# Nanobody design against mouse cystatin-13

Target, cystatin-13 from Mus musculus: WGSPQIVRPFEDIPKSYVYVQHALWYAMKEYNKASNDLYNFRVVDILKSQEQITDSLEYYLEVNIARTMCKKIAGDNENCLFQQDPKMKKMVFCIFIVSSKPWKFELKMLKKQCKDI

Starting nanobody, numbered sequentially along the chain: QVQLQESGGGLVQPGGSLRLSCAASGFTSSILFMYWVRQAPEKGLEWVSTIIPKTGATYYKDSVKGRFTVSRDNAKNTLYLQMNSLKPEDAAQYYCAAGARRGNYAFQYRGQGTQVTVSS

Co-folded model of the target and the binder:
Amino acid sequence: WGSPQIVRPFEDIPKSYVYVQHALWYAMKEYNKASNDLYNFRVVDILKSQEQITDSLEYYLEVNIARTMCKKIAGDNENCLFQQDPKMKKMVFCIFIVSSKPWKFELKMLKKQCKDI
Amino acid sequence: QVQLQESGGGLVQPGGSLRLSCAASGFTSSILFMYWVRQAPEKGLEWVSTIIPKTGATYYKDSVKGRFTVSRDNAKNTLYLQMNSLKPEDAAQYYCAAGARRGNYAFQYRGQGTQVTVSS
Repeated sequence: WGSPQIVRPFEDIPKSYVYVQHALWYAMKEYNKASNDLYNFRVVDILKSQEQITDSLEYYLEVNIARTMCKKIAGDNENCLFQQDPKMKKMVFCIFIVSSKPWKFELKMLKKQCKDI
Repeated sequence: QVQLQESGGGLVQPGGSLRLSCAASGFTSSILFMYWVRQAPEKGLEWVSTIIPKTGATYYKDSVKGRFTVSRDNAKNTLYLQMNSLKPEDAAQYYCAAGARRGNYAFQYRGQGTQVTVSS
């Protein structure tokens, strides 16, 4: 076909979109899996959500996440309460870029950059 | 909604060629990616090839690379699968499929399929 491929920049996309929520779920699963913390972290706020279409559906996510009261060995739970004790509270700002190829059932973390706040 | 209709299947000898077509109609601007899957008797659906309309990027299952070419005619909203060097293991019902986004929802569409038979 010979047509040039055009790479569009990241564009804002509502945080409520299913593909955004699925990418964020994956990113948090990978964050908690790699974390040395005893407790699972959960999203507090989605600050920015953007989409870029390249060789995949790419999602750029800026989020605040916080330590919950659920230990990682107890499994994942979307309903975990956040830590209440000031000594146990921890909030982290993260940038994730997630690549999705739904036709292959494939998700990949392209970027994870987090900073304690 | 999106409607997909395949055509171009048939009987071919090993080593032969076929070109499948998939005409898309309806809300085609909502389509994010289009792909071909196939199903042989008593087997599950197997992904074959994908195209991303916005970028023109294409992807193939390893076993068809170099033999199959997916392309799209944006003016006609038609997806093609050129199949060369066909093998008996390529025989299957071939489906055109699309993933779309509308509002907060993701939608998947699939046509009724077209049969490819490879006589040994």

All structures and binding outcomes here are computed predictions, not measurements.

## Round 1: Lys54Trp and Gly103Tyr

Aromatic rings replaced the binder's Lys54 in CDR2 and Gly103 in CDR3. Neither old residue had assignable contacts, because the starting design, the first template, lacked a reliable pose. Predicted affinity was lower, and both swaps were dropped. The variant could not be placed reliably either, leaving the loss unexplained.

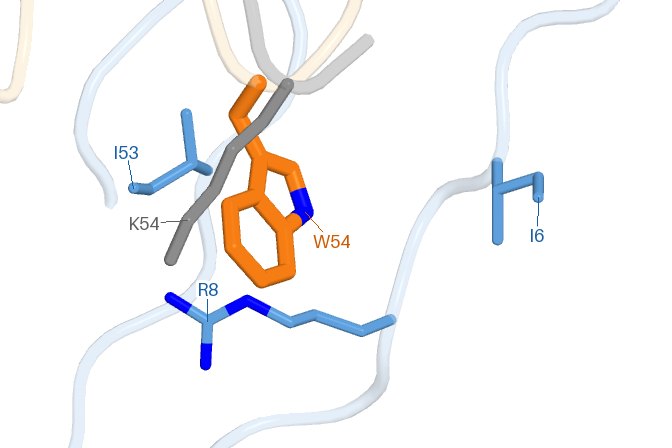
Lys54Trp, with the old side chain in gray, the new one in orange, and target Ile6, Arg8 and Ile53 in blue. Only one of the repeated predictions is pictured each time, with dashes for its possible hydrogen bonds; the description keeps to bonds found in a majority of the models.

## Round 2: Tyr59Arg and Arg101Trp

These swaps added a positive charge to CDR2 and removed one from CDR3, at positions whose partners were unknown. The pair ranked lower than the template and was set aside. No dependable binding mode emerged to suggest why.

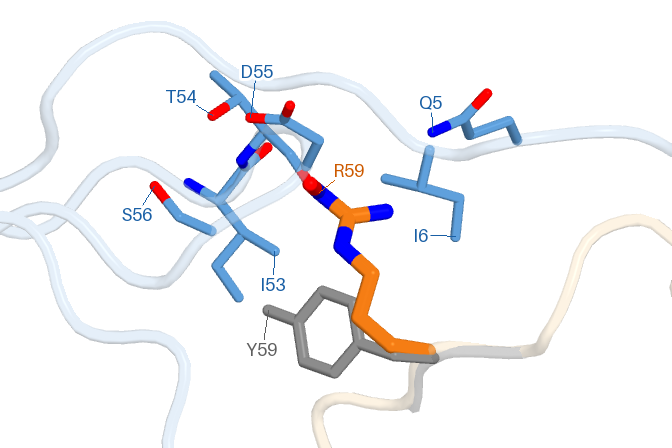
Tyr59Arg, with the old binder laid onto the new pose, beside target Gln5, Ile6, Ile53, Thr54, Asp55 and Ser56.

## Round 3: Thr50Phe, Ile52Asp and Arg101Tyr

CDR2 received a bulky ring and an acid, while CDR3 traded arginine for tyrosine. What the old residues touched was still uncertain. Together the swaps were predicted to impair binding, so the template stayed. The pose remained unresolved, and no single swap could be blamed.

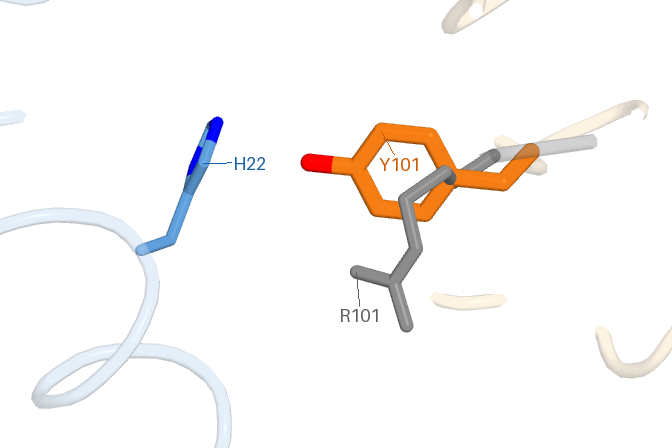
Arg101Tyr near target His22, with the old binder superimposed on the new pose.

## Round 4: Tyr35Glu, Gly56Tyr and Arg101His

One residue changed in each CDR, none with established contacts. Predicted affinity was lower, and the starting design remained the template. Without a trustworthy pose there was no structural explanation. Binder Arg101 had been replaced in three losing variants, though never alone.

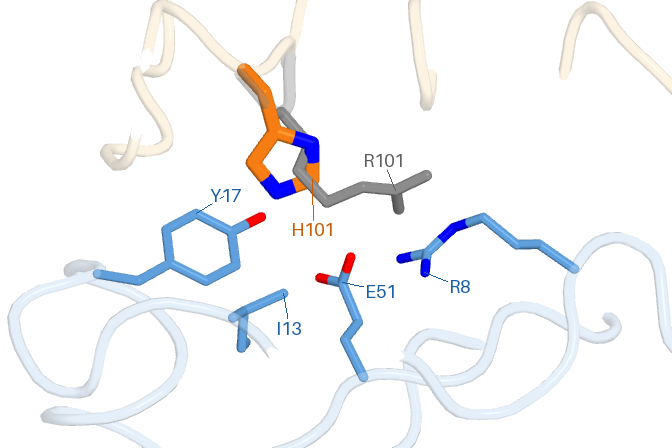
Arg101His with target Arg8, Ile13, Tyr17 and Glu51, the old binder overlaid on the new pose.

## Round 5: Thr58Ile, Gly99Glu and Phe107Val

Thr58 in CDR2 became more hydrophobic, while in CDR3 Gly99 gained an acidic side chain and Phe107 lost its ring. Their original contacts were unknown. This design ranked far higher and became the template.

It had a defined pose, in which binder Glu99 hydrogen-bonded to target Tyr19 and lay against it. A carboxylate is a good acceptor for a tyrosine hydroxyl, and replacing glycine may also have stiffened the loop. Binder Ile58 and Val107 made no consistent contact but could have shaped their loops, so the gain belonged to the set.

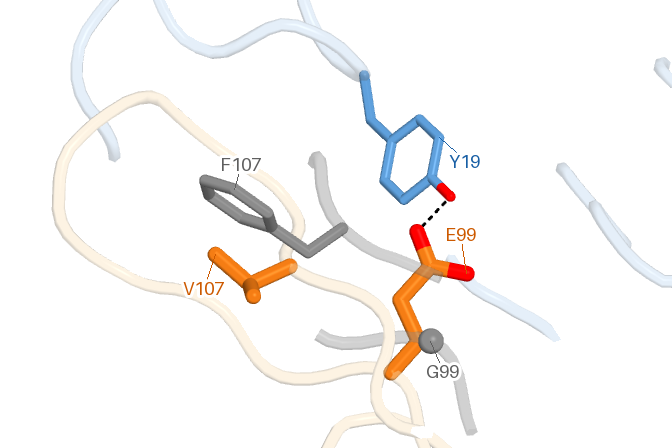
Gly99Glu and Phe107Val, shown with target Tyr19.

## Round 6: Pro53Leu and Tyr105Gln

Pro53 in CDR2 had only grazed target Trp1, and Tyr105 in CDR3 had just reached target Tyr17. Predicted affinity was essentially unchanged, and the template was kept.

Binder Leu53 rested against Trp1, while Gln105 brushed target Tyr17 and Val18. Framework contacts shifted around the target's N-terminus, and binder Asn104 lost its hydrogen bond to target Ser16. Gains and losses may have cancelled.

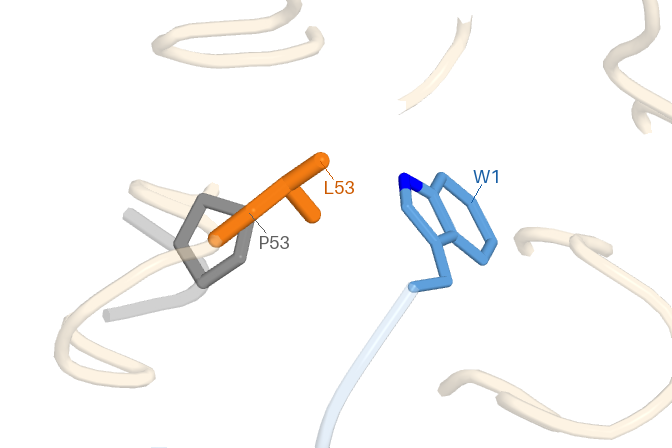
Pro53Leu beside target Trp1.

## Round 7: Glu99Asp and Asn104Asp

In CDR3, Glu99 had engaged target Tyr19. Asn104 had hydrogen-bonded to target Ser16, contacted Ser16 and Tyr17, and paired backbones with Val18. The variant probably ranked lower and was not adopted.

The hydrogen bonds survived, but binder Asp99 lost its packing against Tyr19 and Asp104 its packing against Tyr17. A looser fit may have outweighed gains elsewhere, including a hydrogen bond from binder Arg101 to target Tyr17.

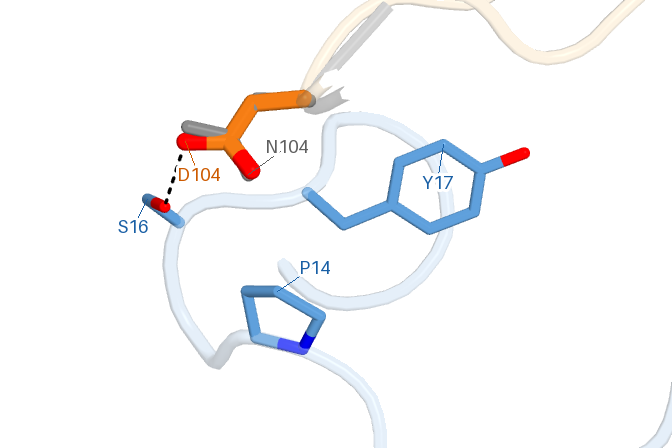
Asn104Asp with target Pro14, Ser16 and Tyr17.

## Round 8: Gly56Ala and Asn104Met

Gly56 in CDR2 had no regular partner, whereas Asn104 in CDR3 lay along target Ser16 to Val18. The swaps were predicted to impair binding and were discarded.

Binder Met104 kept the backbone bond but lost the Ser16 hydrogen bond and the Tyr17 contact, while Ala56 reached target Trp1. A long nonpolar side chain plausibly suited the serine less well than a short amide.

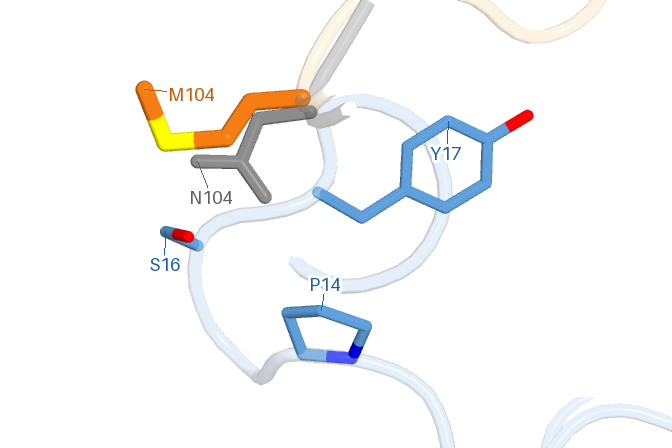
Asn104Met alongside target Pro14, Ser16 and Tyr17.

## Round 9: Phe33Leu, Ile51Tyr and Ile52Asn

Phe33 in CDR1 had pressed against target Pro102 and Trp103. In CDR2, Ile51 had touched target Trp1, and Ile52 had met target Asp55, Ser56 and Trp103. Predicted affinity was far lower, and the template stood.

The variant no longer had a reliable pose. Removing a ring and making an isoleucine polar may have dismantled the hydrophobic seat for Trp103, although the larger binder Tyr51 could also have distorted CDR2.

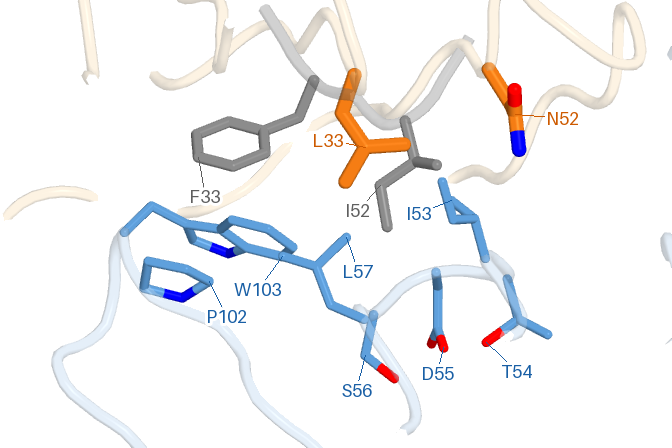
Phe33Leu and Ile52Asn with target Ile53 through Leu57, Pro102 and Trp103.

## Round 10: Ala57Tyr and Ala106Met

Two small residues were enlarged: Ala57 in CDR2, which had touched target Asp55, and Ala106 in CDR3, which had touched target Tyr19. The design ranked about level with the template and did not replace it.

Binder Tyr57 extended to target Thr54, and Met106 spread across target Tyr17, Val18 and Tyr19. Binder Glu99, however, no longer packed against Tyr19, suggesting that the extra bulk partly displaced an existing contact.

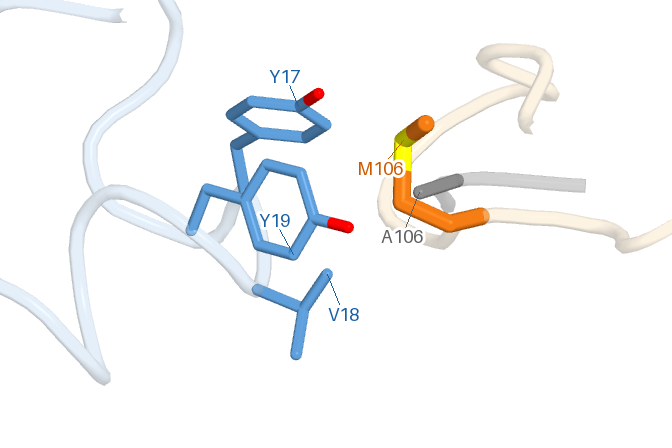
Ala106Met with target Tyr17, Val18 and Tyr19.

## Round 11: Ile52Leu, Glu99Asp and Asn104Asp

The CDR3 swaps of round 7, facing target Ser16 to Tyr19, returned with a change to binder Ile52, which had contacted target Asp55, Ser56 and Trp103. This combination ranked lower and was dropped.

Binder Leu52 lost target Asp55, and Asp99 kept only its hydrogen bond to Tyr19. Binder Asp104 touched only target Pro14, without its former hydrogen bonds. Since those had survived in round 7, leucine's different branching may have shifted how the binder sat.

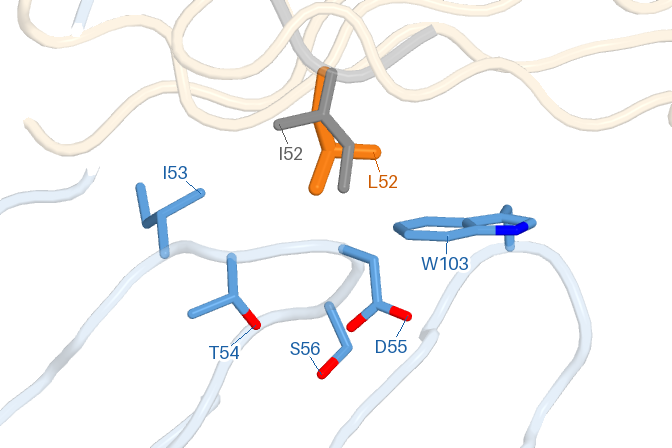
Ile52Leu with target Ile53, Thr54, Asp55, Ser56 and Trp103.

## Round 12: Tyr105Gln and Gln108Glu

In CDR3, Tyr105 had made only glancing contact with target Tyr17, and Gln108 had no persistent partner. Predicted affinity was higher, and both swaps entered the template.

Binder Gln105 skimmed target Tyr17 and Val18, Glu108 still lacked a partner, and Phe33 gained contact with target Leu57. These small changes did not readily explain the gain. Tyr105Gln had also been part of the neutral pair in round 6, so its own contribution remained uncertain.

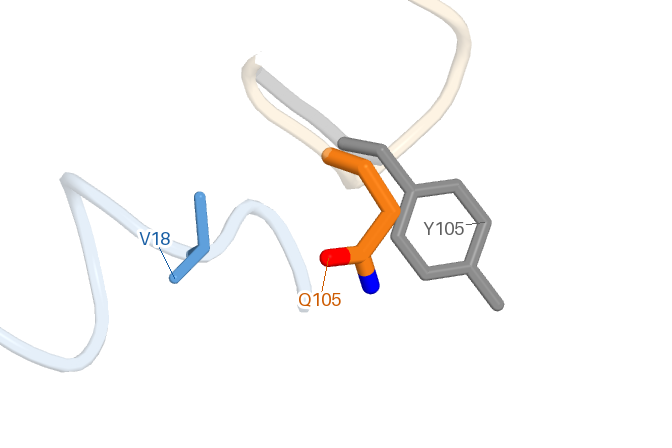
Tyr105Gln near target Val18.

## Round 13: Ile51Asp, Glu99Val and Asn104Tyr

Ile51 in CDR2 had touched target Trp1, while Glu99 and Asn104 in CDR3 had hydrogen-bonded to target Tyr19 and Ser16, respectively. The swaps were predicted to impair binding severely, and none was kept.

Binder Asp51 lost its contact, and Val99 scarcely reached Tyr19. Binder Tyr104 lay against target Pro14 and Ser16, retaining only the backbone hydrogen bond to Val18. Losing both side-chain bonds was a likely cause, and a new salt bridge from binder Arg101 to target Glu51 did not rescue the design.

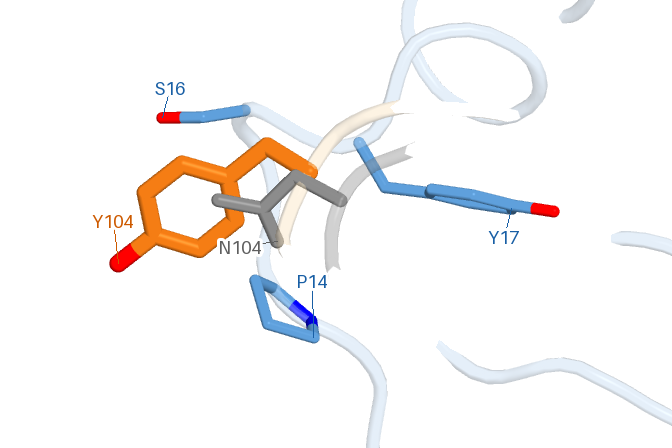
Asn104Tyr with target Pro14, Ser16 and Tyr17.

## Round 14: Ile58Thr and Gln105Ser

Ile58 in CDR2, which in this template touched target Trp1, reverted to threonine. Gln105 in CDR3, at the edge of target Tyr17 and Val18, was shortened. The variant ranked lower, so Ile58 and Gln105 stayed.

Binder Ser105 kept the same faint contacts, but Thr58 and Ile51 both lost target Trp1. Binder Leu32 and Phe33 also parted from target Tyr19 and Leu57, respectively, which suggested a loosening beyond the swapped positions.

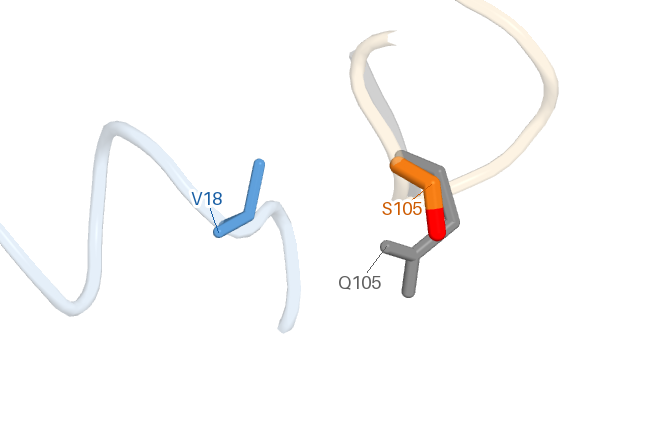
Gln105Ser beside target Val18.

## Round 15: Gly56Ser and Tyr59Asp

In CDR2, Gly56 had no stable contact. Tyr59 had hydrogen-bonded to the backbone of target Asp55 and lain against Asp55, Lys101 and Trp103. Predicted affinity was slightly higher, and the pair joined the template.

Binder Asp59 hydrogen-bonded to target Trp103, stayed in contact with it, and formed a salt bridge with target Lys104, which framework Trp47 now also touched. Binder Ser56 only grazed target Ser3. Charge pairing may have narrowly repaid the lost tyrosine contacts, though neither swap was tested alone.

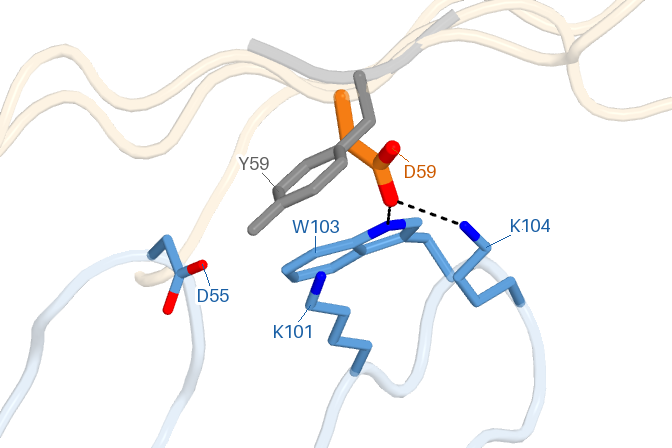
Tyr59Asp with target Asp55, Lys101, Trp103 and Lys104.

## The resulting design

The round 15 design was the best overall, with a confidently modelled interface and predicted affinity far higher than at the start. It carried Gly56Ser, Thr58Ile, Tyr59Asp, Gly99Glu, Tyr105Gln, Phe107Val and Gln108Glu.

Final sequence: QVQLQESGGGLVQPGGSLRLSCAASGFTSSILFMYWVRQAPEKGLEWVSTIIPKTSAIDYKDSVKGRFTVSRDNAKNTLYLQMNSLKPEDAAQYYCAAEARRGNQAVEYRGQGTQVTVSS

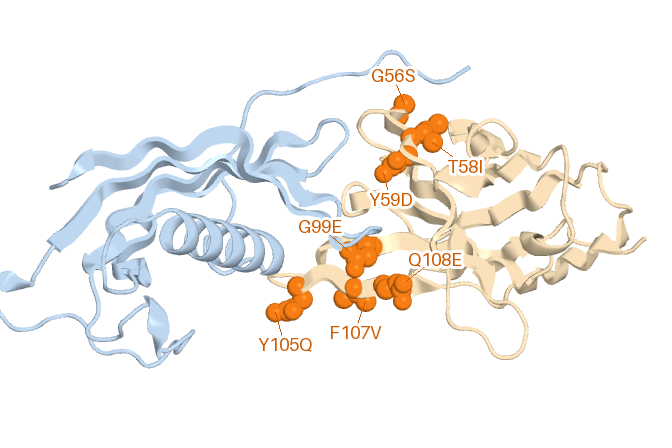
The whole complex, with the target pale blue, the binder pale orange, and side chains that differ from the start as orange spheres.

## What this target wants from a binder

The predictions favored a binder that gripped two patches. Around target Pro102 and Trp103, they favored aromatic and branched hydrophobic side chains, supplied by binder Phe33 and Ile52 with support from Trp47 and Thr50. An acid at binder position 59 complemented target Lys104, while binder Lys54, Thr55 and Ala57 lined the neighboring target stretch from Ile53 to Asp55.

Along target Ser16 to Tyr19, they favored well-fitted hydrogen bonding: glutamate at binder position 99, long enough to both bond and pack with Tyr19, and asparagine at 104 for Ser16. Binder Leu32 and Ala106 added packing on Tyr19, and Arg101 lay against target Ile13 and Tyr17. Binder Ile58 and Gln105 were worth keeping together, perhaps for indirect support.

The predictions disfavored combinations that stripped hydrophobic packing from target Trp103, shortened binder Glu99, or made binder Asn104 acidic or bulky. Extra contacts with the target's N-terminus were no reliable route to higher predicted affinity. Because every round combined swaps, these preferences for individual positions remained inferences.